Designing a minibinder against an Arm DNA-binding domain-containing protein

Our target is an Arm DNA-binding domain-containing protein from Gammaproteobacteria.

Target sequence: MSTPKRFRFTNQLIKSLPPNTSDARSTDAEYSDTEISGLKCLVSRREGRKKFLLRYLYHGRKRAIAIGHWPEVDVNLARQIAIEHKRSLATGTDPKQERENKRMELTFDELFNQHYLPWAKSAKRSWGKDVQRYRDHIRPAIGQRLLSLLNA

Starting minibinder sequence: QLSLSDGDIKFLIKLIHSAFKNYFKAYGNNSDSDDDERVTIIAAFIFDILLDLIAKAEDAEDDSDSH

Here is the predicted structure of the unmutated complex.
Amino acid sequence: MSTPKRFRFTNQLIKSLPPNTSDARSTDAEYSDTEISGLKCLVSRREGRKKFLLRYLYHGRKRAIAIGHWPEVDVNLARQIAIEHKRSLATGTDPKQERENKRMELTFDELFNQHYLPWAKSAKRSWGKDVQRYRDHIRPAIGQRLLSLLNA
Amino acid sequence: QLSLSDGDIKFLIKLIHSAFKNYFKAYGNNSDSDDDERVTIIAAFIFDILLDLIAKAEDAEDDSDSH
């Protein structure tokens, strides 16, 4: 029994979605919620990983914004987030652009501590020396500056 | 001398970003991936390169200060 591509999302139905068996490589299977227009669930080929995103139009352009991974983001939470993005769209704000703008409001210190260091701890043995070198040589120079410096 | 000033650090960060600007655009345009993954990739390019340069500068100073 194949699940139709459009159905009212429930956690039980999302859990039951099979891994994508399409012959197209790197193409996720896409399912559409009938309750929230534009809310999608994508299922990967190999591991059957499931993620939600919202597809929408903004000034005639097709755009998408990621919502989160199932089961950490369940159907109810995915709908709540999709509704919040739709409210932003109704007031004239592109939620993907706003998320990108918010990322550029990070300082370099936040970039290091929140994004680089968690990755480095899993990827390399020398991360402790990385912390020392950053603290001593990089943070004084640029740590409090916004990433928007890169666009100037 | 291999000492890096605050100005040198800022210049290197901009240079790294400029050198990979088209790569970052292409990656973002071709991916439905989480924006956090893109930020992590940018962070990795900037900080790995810069920290490696600092480590090499420290090694060079140790060799010249062998007394």
């Amino acid at each position: 029994m194949s699940t139709p591509k459009r159905f009212r999302f429930t956690n039980q139905l999302i859990k039951s979605l099979p891994p994508n068996t399409s012959d197209a490589r790197s193409t996720d299977a896409e399912y559409s919620d009938t309750e929230i227009s534009g809310l999608k669930c994508l299922v990967s080929r190999r591991e059957g990983r499931k993620k939600f995103l919202l597809r929408y139009l903004y000034h005639g352009r097709k755009r998408a914004i990621a919502i989160g991974h199932w089961p950490e983001v369940d159907v109810n939470l995915a709908r709540q987030i999709a509704i919040e993005h739709k409210r932003s769209l109704a007031t004239g704000t592109d939620p993907k652009q706003e998320r990108e703008n918010k990322r550029m409001e990070l300082t370099f210190d936040e970039l290091f501590n929140q994004h680089y260091l968690p990755w480095a701890k899993s990827a390399k043995r020398s991360w402790g020396k990385d912390v020392q070198r950053y603290r001593d040589h990089i943070r004084p120079a640029i740590g409090q500056r916004l990433l928007s410096l890169l666009n100037a | 001398q291999l000492s890096l000033s605050d100005g040198d650090i800022k210049f290197l960060i901009k240079l790294i970003h400029s050198a990979f600007k088209n790569y970052f655009k292409a990656y973002g345009n071709n991916s439905d991936s989480d924006d956090d993954e893109r930020v992590t990739i940018i962070a990795a390019f900037i900080f790995d390169i810069l920290l490696d340069l600092i480590a090499k500068a420290e090694d060079a100073e140790d060799d010249s200060d062998s007394h």

Every structure and every change in binding we discuss is computed, not measured.

1. With D36Y and E58K, the binder's grip on the target is predicted to loosen. Both changes sit in helix 2. Asp36 only grazes target His115, whereas Tyr36 rests against it and hydrogen-bonds to the backbone of target Gln114. Glu58, however, forms a salt bridge with target Arg133, and Lys58 finds no steady partner. The pose shifts, and the lost charge pair plausibly outweighs what the tyrosine adds. The starting design remains our parent, the best design so far.

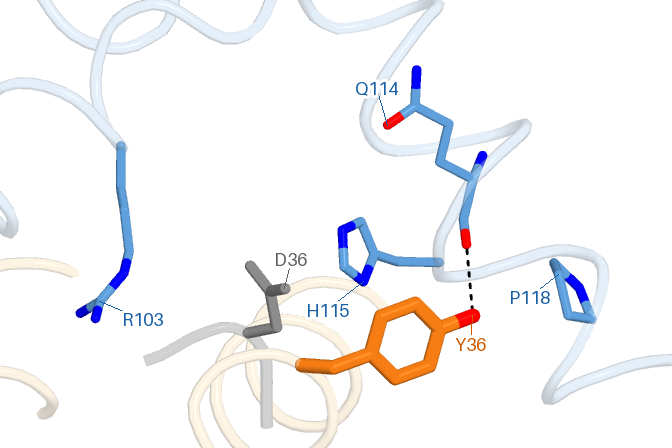
D36Y near target Gln114 and His115, with the old side chain gray, the new one orange and target residues blue. Dashes in these pictures mark polar contacts in a single prediction; the discussion ignores those that don't recur across predictions.

2. The H17G, F47V, L51Y variant should bind far less avidly than the parent. It has no reliable modelled pose, so we can only ask what is removed. His17, in helix 1, lies against target Leu150. In helix 2, Phe47 nestles among target Leu111, Phe112, Tyr116, Tyr134 and Ile138, and Leu51 shares part of that surface. Disturbing this hydrophobic core is a likely cause, though glycine may also weaken helix 1. We keep the parent.

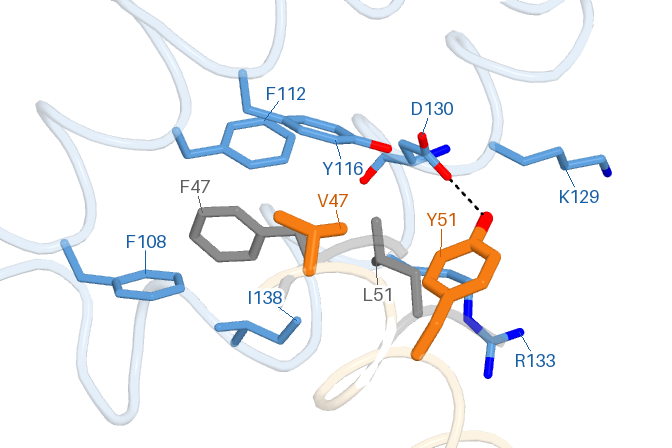
L51Y and F47V, with target Phe112, Tyr116, Arg133 and Ile138.

3. Should D34T and D36E be adopted, the target is expected to be held about as tightly. Binder loop position 34 has no steady contact as either residue, and Glu36 skims target His115 just as Asp36 does. Both appear peripheral here, and the parent stays.

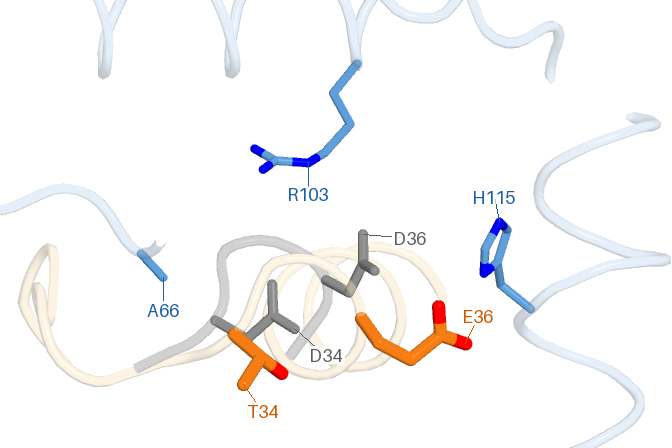
D36E and D34T, with target Ala66, Arg103 and His115.

4. The predicted grip of the D6H, I13V, D35N variant neither tightens nor loosens appreciably. In helix 1, His6 adds target Pro140 to the Ala141 contact made by Asp6, while the shorter Val13 keeps target Phe108 but no longer reaches Ile142. In helix 2, Asp35 lies against target Arg99, whereas Asn35 just brushes Arg103. Small gains and losses may cancel, and none of these changes is kept.

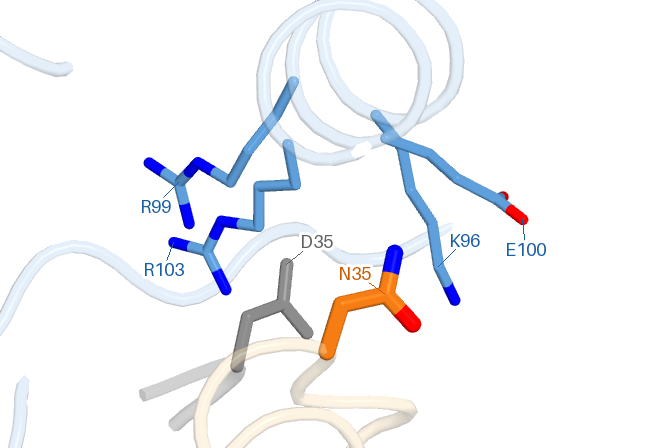
D35N, with target Lys96, Arg99, Glu100 and Arg103.

5. The S31D, A44R variant should bind more avidly than the parent. Loop residue Ser31 has no steady partner, but Asp31 meets target Lys96, where a negative charge is a reasonable fit. In helix 2, Ala44 touches target Trp119, and Arg44 reaches Tyr116 as well, although binder Asp48 loses its contact with Trp119. Arginine's long chain and flat, charged tip suit aromatic rings. Either change could supply the gain, and both enter the new parent.

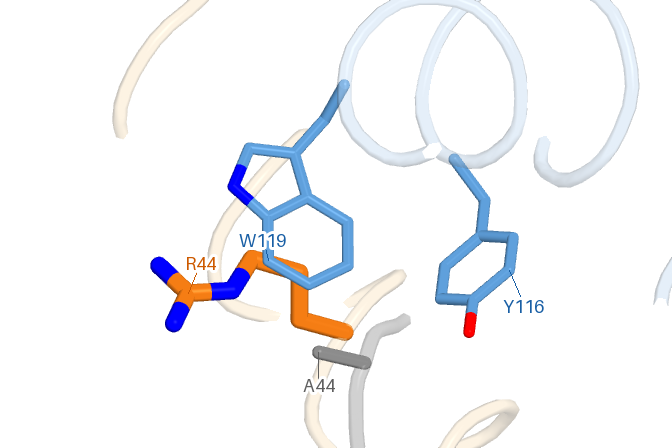
A44R, with target Tyr116 and Trp119.

6. Should S33K and D34S be adopted, the modelled hold on the target stays about the same. In this parent, Ser33 grazes target Ala66 and Asp34 hydrogen-bonds to target His69. Neither replacement has a steady contact, which suggests that these loop interactions are worth little. The parent is unchanged.

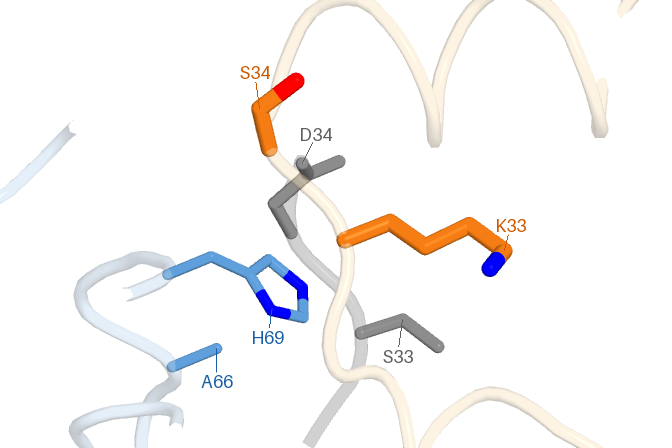
D34S and S33K, with target Ala66 and His69.

7. With V39L and R44Y, the predicted grip is much like the parent's. Val39, in helix 2, contacts target Arg103 and His115, and the longer leucine also reaches Leu106 and Leu111. Tyr44 keeps target Trp119 but gives up the arginine's contact with Tyr116. These effects may offset each other, or both may be small. We carry neither forward.

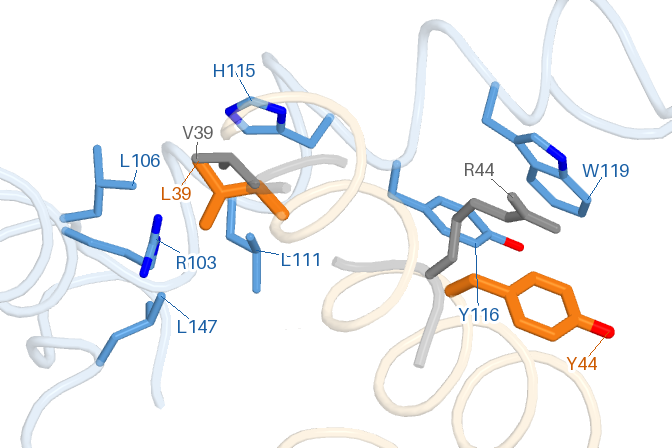
V39L and R44Y, with target Arg103, Leu106, Leu111, His115, Tyr116 and Trp119.

8. The I13G, S33K, V39N variant is expected to bind more avidly than the parent. Ile13 sits against target Phe108 and Ile142, whereas Gly13 merely skims the end of the target chain, from Leu150 to Ala152. Lys33 brushes target Arg103 instead of Ala66, and Asn39 keeps target His115 but loses Arg103.

Those local contacts hardly explain a gain, but the pose also shifts. Binder Leu4 and Leu12 now meet target Ile142, and Leu4 reaches Arg145. Binder Asp6 and Ile9 leave target Ala141, and binder Lys10 moves away from the like charge of Arg145. Removing the side chain at 13 may let helix 1 settle differently, though that change is not tested alone. This variant becomes the parent.

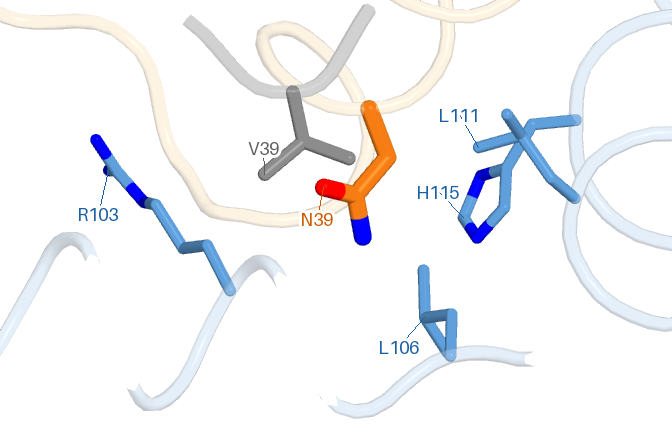
V39N, with target Arg103, Leu106, Leu111 and His115.

9. Should D34N and D36E be adopted, we expect the target to be held about equally tightly. Binder position 34 has no steady partner before or after, and either acid at 36 only grazes target His115. With the contacts essentially unaltered, we keep the parent.

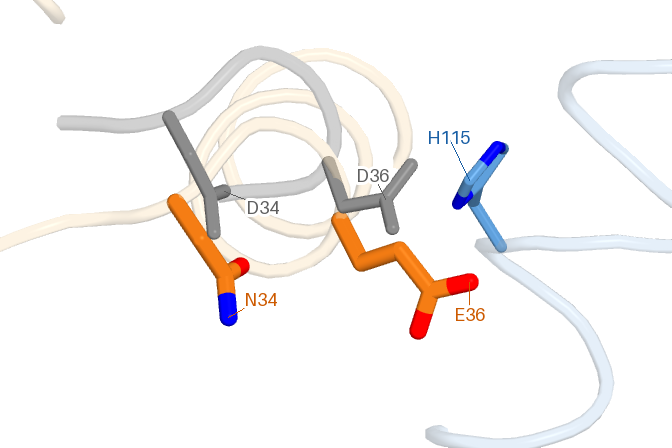
D36E and D34N, with target His115.

10. The grip of the D34S, I54A variant is predicted to tighten. Loop position 34 still makes no steady contact. In helix 2, Ile54 contacts target Arg133, His137 and Ile138, while alanine keeps only His137. Yet its neighbors gain: Leu51 meets target Tyr134, Ala55 meets target Arg133, and Glu58 hydrogen-bonds to target Gln132. Farther back, binder Arg44 loses target Tyr116.

A smaller, helix-friendly residue may let this end of the helix seat better. The earlier neutral results at 34 point toward I54A, without isolating it. Both changes pass into the new parent.

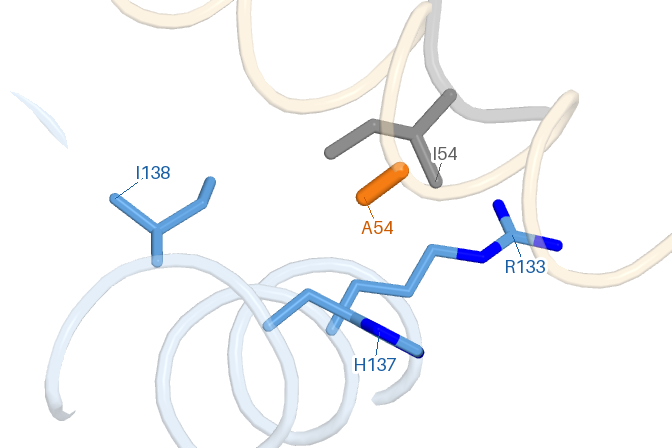
I54A, with target Arg133, His137 and Ile138.

11. The Q1S, D36E variant should bind less avidly than the parent. Gln1, at the binder's tip, has no steady contact, while the backbone of Ser1 hydrogen-bonds to target His137. Glu36 now hydrogen-bonds to target His115. However, binder Leu4, Leu12 and Ile16 lose target Arg145, Ile142 and Phe108, respectively. The new polar contacts apparently fail to repay that packing. D36E appears in neutral variants of earlier parents, so we cannot simply blame it. Neither change is kept.

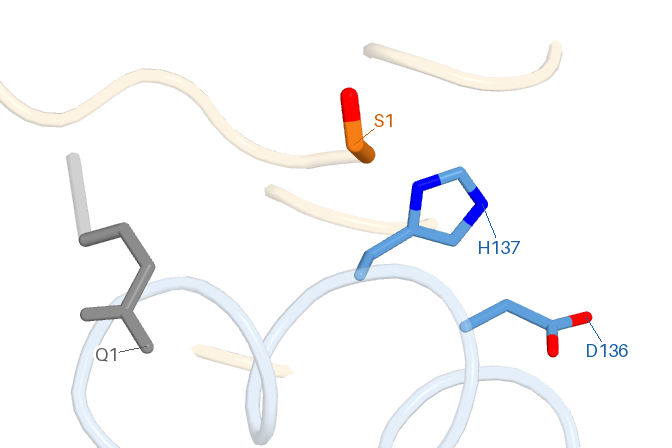
Q1S near target Asp136 and His137, with the old binder laid onto the new pose.

12. Should I16L, R38L and E58L be adopted, the target is predicted to be held far more weakly. Ile16, in helix 1, fits among target Met104, Phe108, Leu147 and Leu150, but leucine retains only Leu150. Leu38 stays against target Arg103 and removes the like-charge pairing of Arg38, which ought to help. Leu58 still touches target His137 but forfeits the glutamate's hydrogen bonds to Gln132 and His137 and its salt bridge with Arg133.

The pose shifts, and binder Leu4 and Leu12 leave target Ile142. Poorer shape at 16 and lost charge at 58 are both plausible causes. The parent stays.

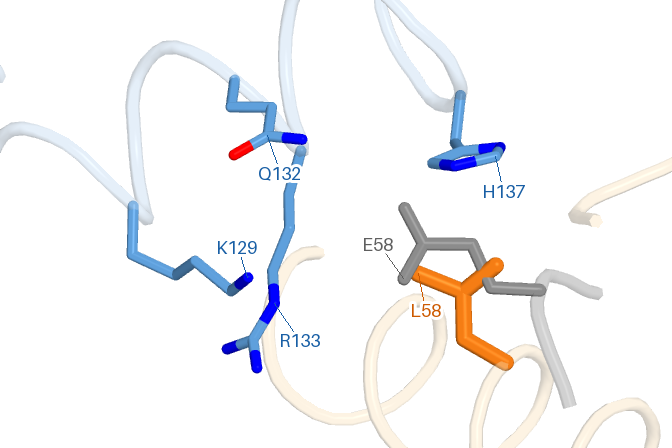
E58L, with target Lys129, Gln132, Arg133 and His137.

13. With F24I and L51Y, the modelled grip loosens sharply. Phe24, in helix 1, rests on target Glu100, while Ile24 has no steady contact. Tyr51 keeps the leucine's target neighbors, Tyr116, Asp130, Arg133, Tyr134 and Ile138, and adds a hydrogen bond to the Asp130 backbone. Meanwhile, binder Leu4, Leu12 and Ile16 lose packing. Both variants carrying Tyr51 fare very poorly, suggesting that it is too bulky or polar here, although it never appears alone. We retain the parent.

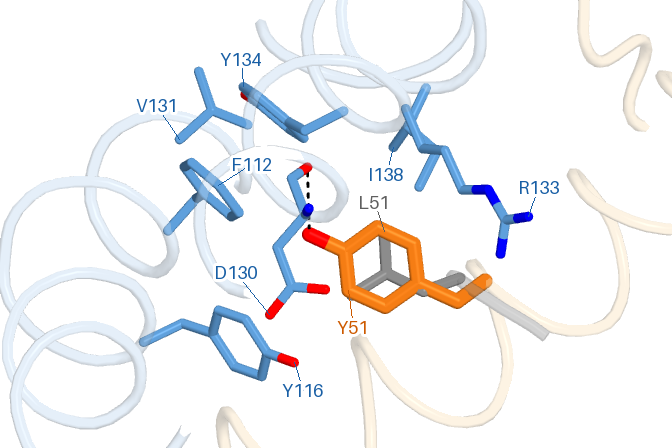
L51Y, with target Tyr116, Asp130, Arg133, Tyr134 and Ile138.

14. The I9A, I16A variant should bind far less avidly than the parent. Position 9 of helix 1 is marginal either way, grazing target Leu150 before and Arg145 after. Ala16, however, abandons the isoleucine's packing against target Met104, Phe108, Leu147 and Leu150, and barely reaches Leu147. Emptying that hydrophobic site is the likelier cause, and new contacts along helix 2 apparently do not compensate. Both changes are dropped.

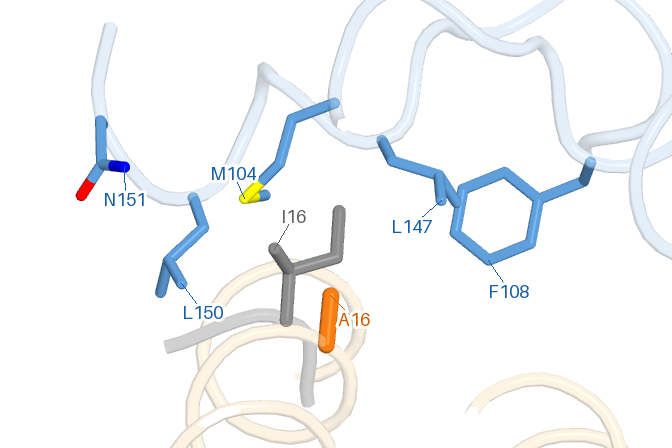
I16A, with target Met104, Phe108, Leu147 and Leu150.

15. Should Q1M and A43K be adopted, the predicted hold on the target becomes far weaker. No dependable pose emerges, so we reason from the parent. There, Gln1 has no steady partner, while Ala43 in helix 2 is tucked against target Leu111, His115 and Tyr116. A long, charged lysine probably cannot fit that close, largely nonpolar space. The parent stands.

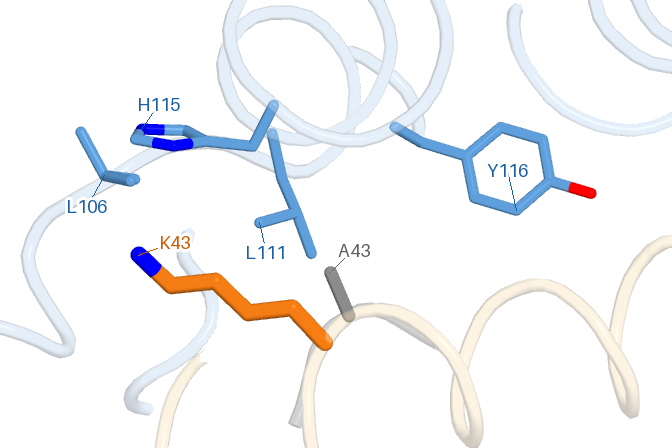
A43K, with target Leu106, Leu111, His115 and Tyr116.

16. The grip of the G13F, N39A, L50F variant is predicted to loosen greatly. Where Gly13 only skims the target, Phe13 contacts target Phe108, Leu149 and Leu150. Ala39 keeps the asparagine's contact with target His115, and Phe50 adds target Ile142 to the leucine's Ile138. But the pose shifts, and binder Leu4 and Leu12 lose Ile142. The larger rings may displace helix 1 from its favorable seat, so these changes are not carried forward.

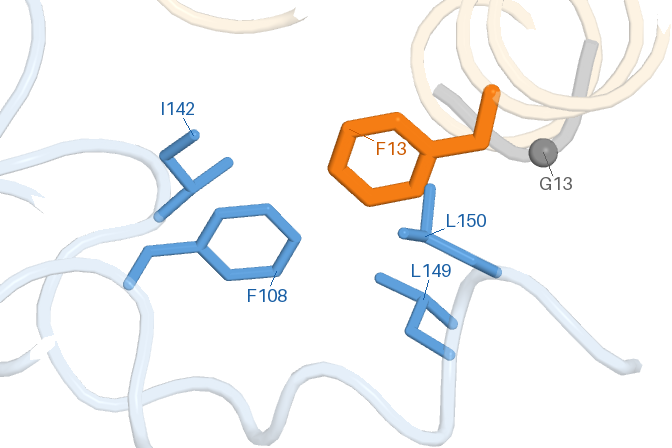
G13F near target Phe108, Ile142, Leu149 and Leu150, with the old binder laid onto the new pose.

The best design overall is therefore variant 10, which carries I13G, S31D, S33K, D34S, V39N, A44R and I54A. Its interface is modelled with confidence, and it is predicted to bind far more strongly than the starting design.

Final sequence: QLSLSDGDIKFLGKLIHSAFKNYFKAYGNNDDKSDDERNTIIARFIFDILLDLAAKAEDAEDDSDSH

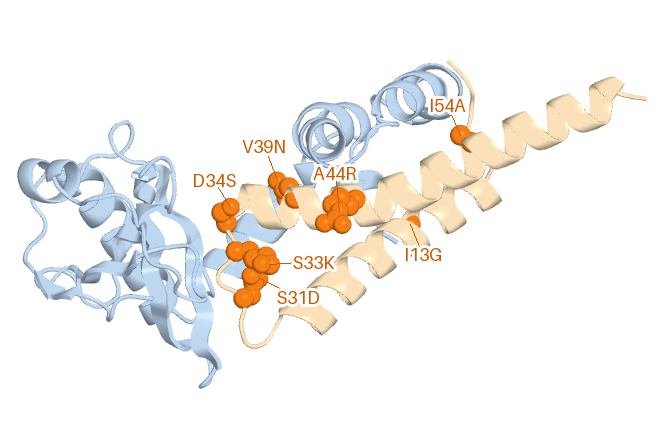
The final complex, with the target pale blue, the binder pale orange and side chains that differ from the start as orange spheres.

So what does this target want? Remembering that our changes always come in groups, the predictions favor a hydrophobic core: binder Phe47, Leu50 and Leu51 against the target surface formed by Phe108, Leu111, Phe112, Tyr116, Tyr134 and Ile138. Alongside it, they favor binder Ile16 among target Met104, Phe108, Leu147 and Leu150, with binder Leu4 and Leu12 on target Ile142. Binder Phe20 and Phe24 extend that face to target Met104 and Glu100.

They also favor small residues where the chains come close, namely glycine at binder position 13 and alanine at 43 and 54. At the edges, they support binder Glu58 paired with target Arg133, and a large side chain such as arginine at 44 against target Trp119. Binder loop positions 33 and 34 appear tolerant.

The predictions argue against shrinking or reshaping binder Ile16, shrinking Phe47, removing the acid at 58, and adding bulk at 13, 43, 50 or 51. Above all, they favor preserving the fit of both helices over gaining a hydrogen bond at the rim.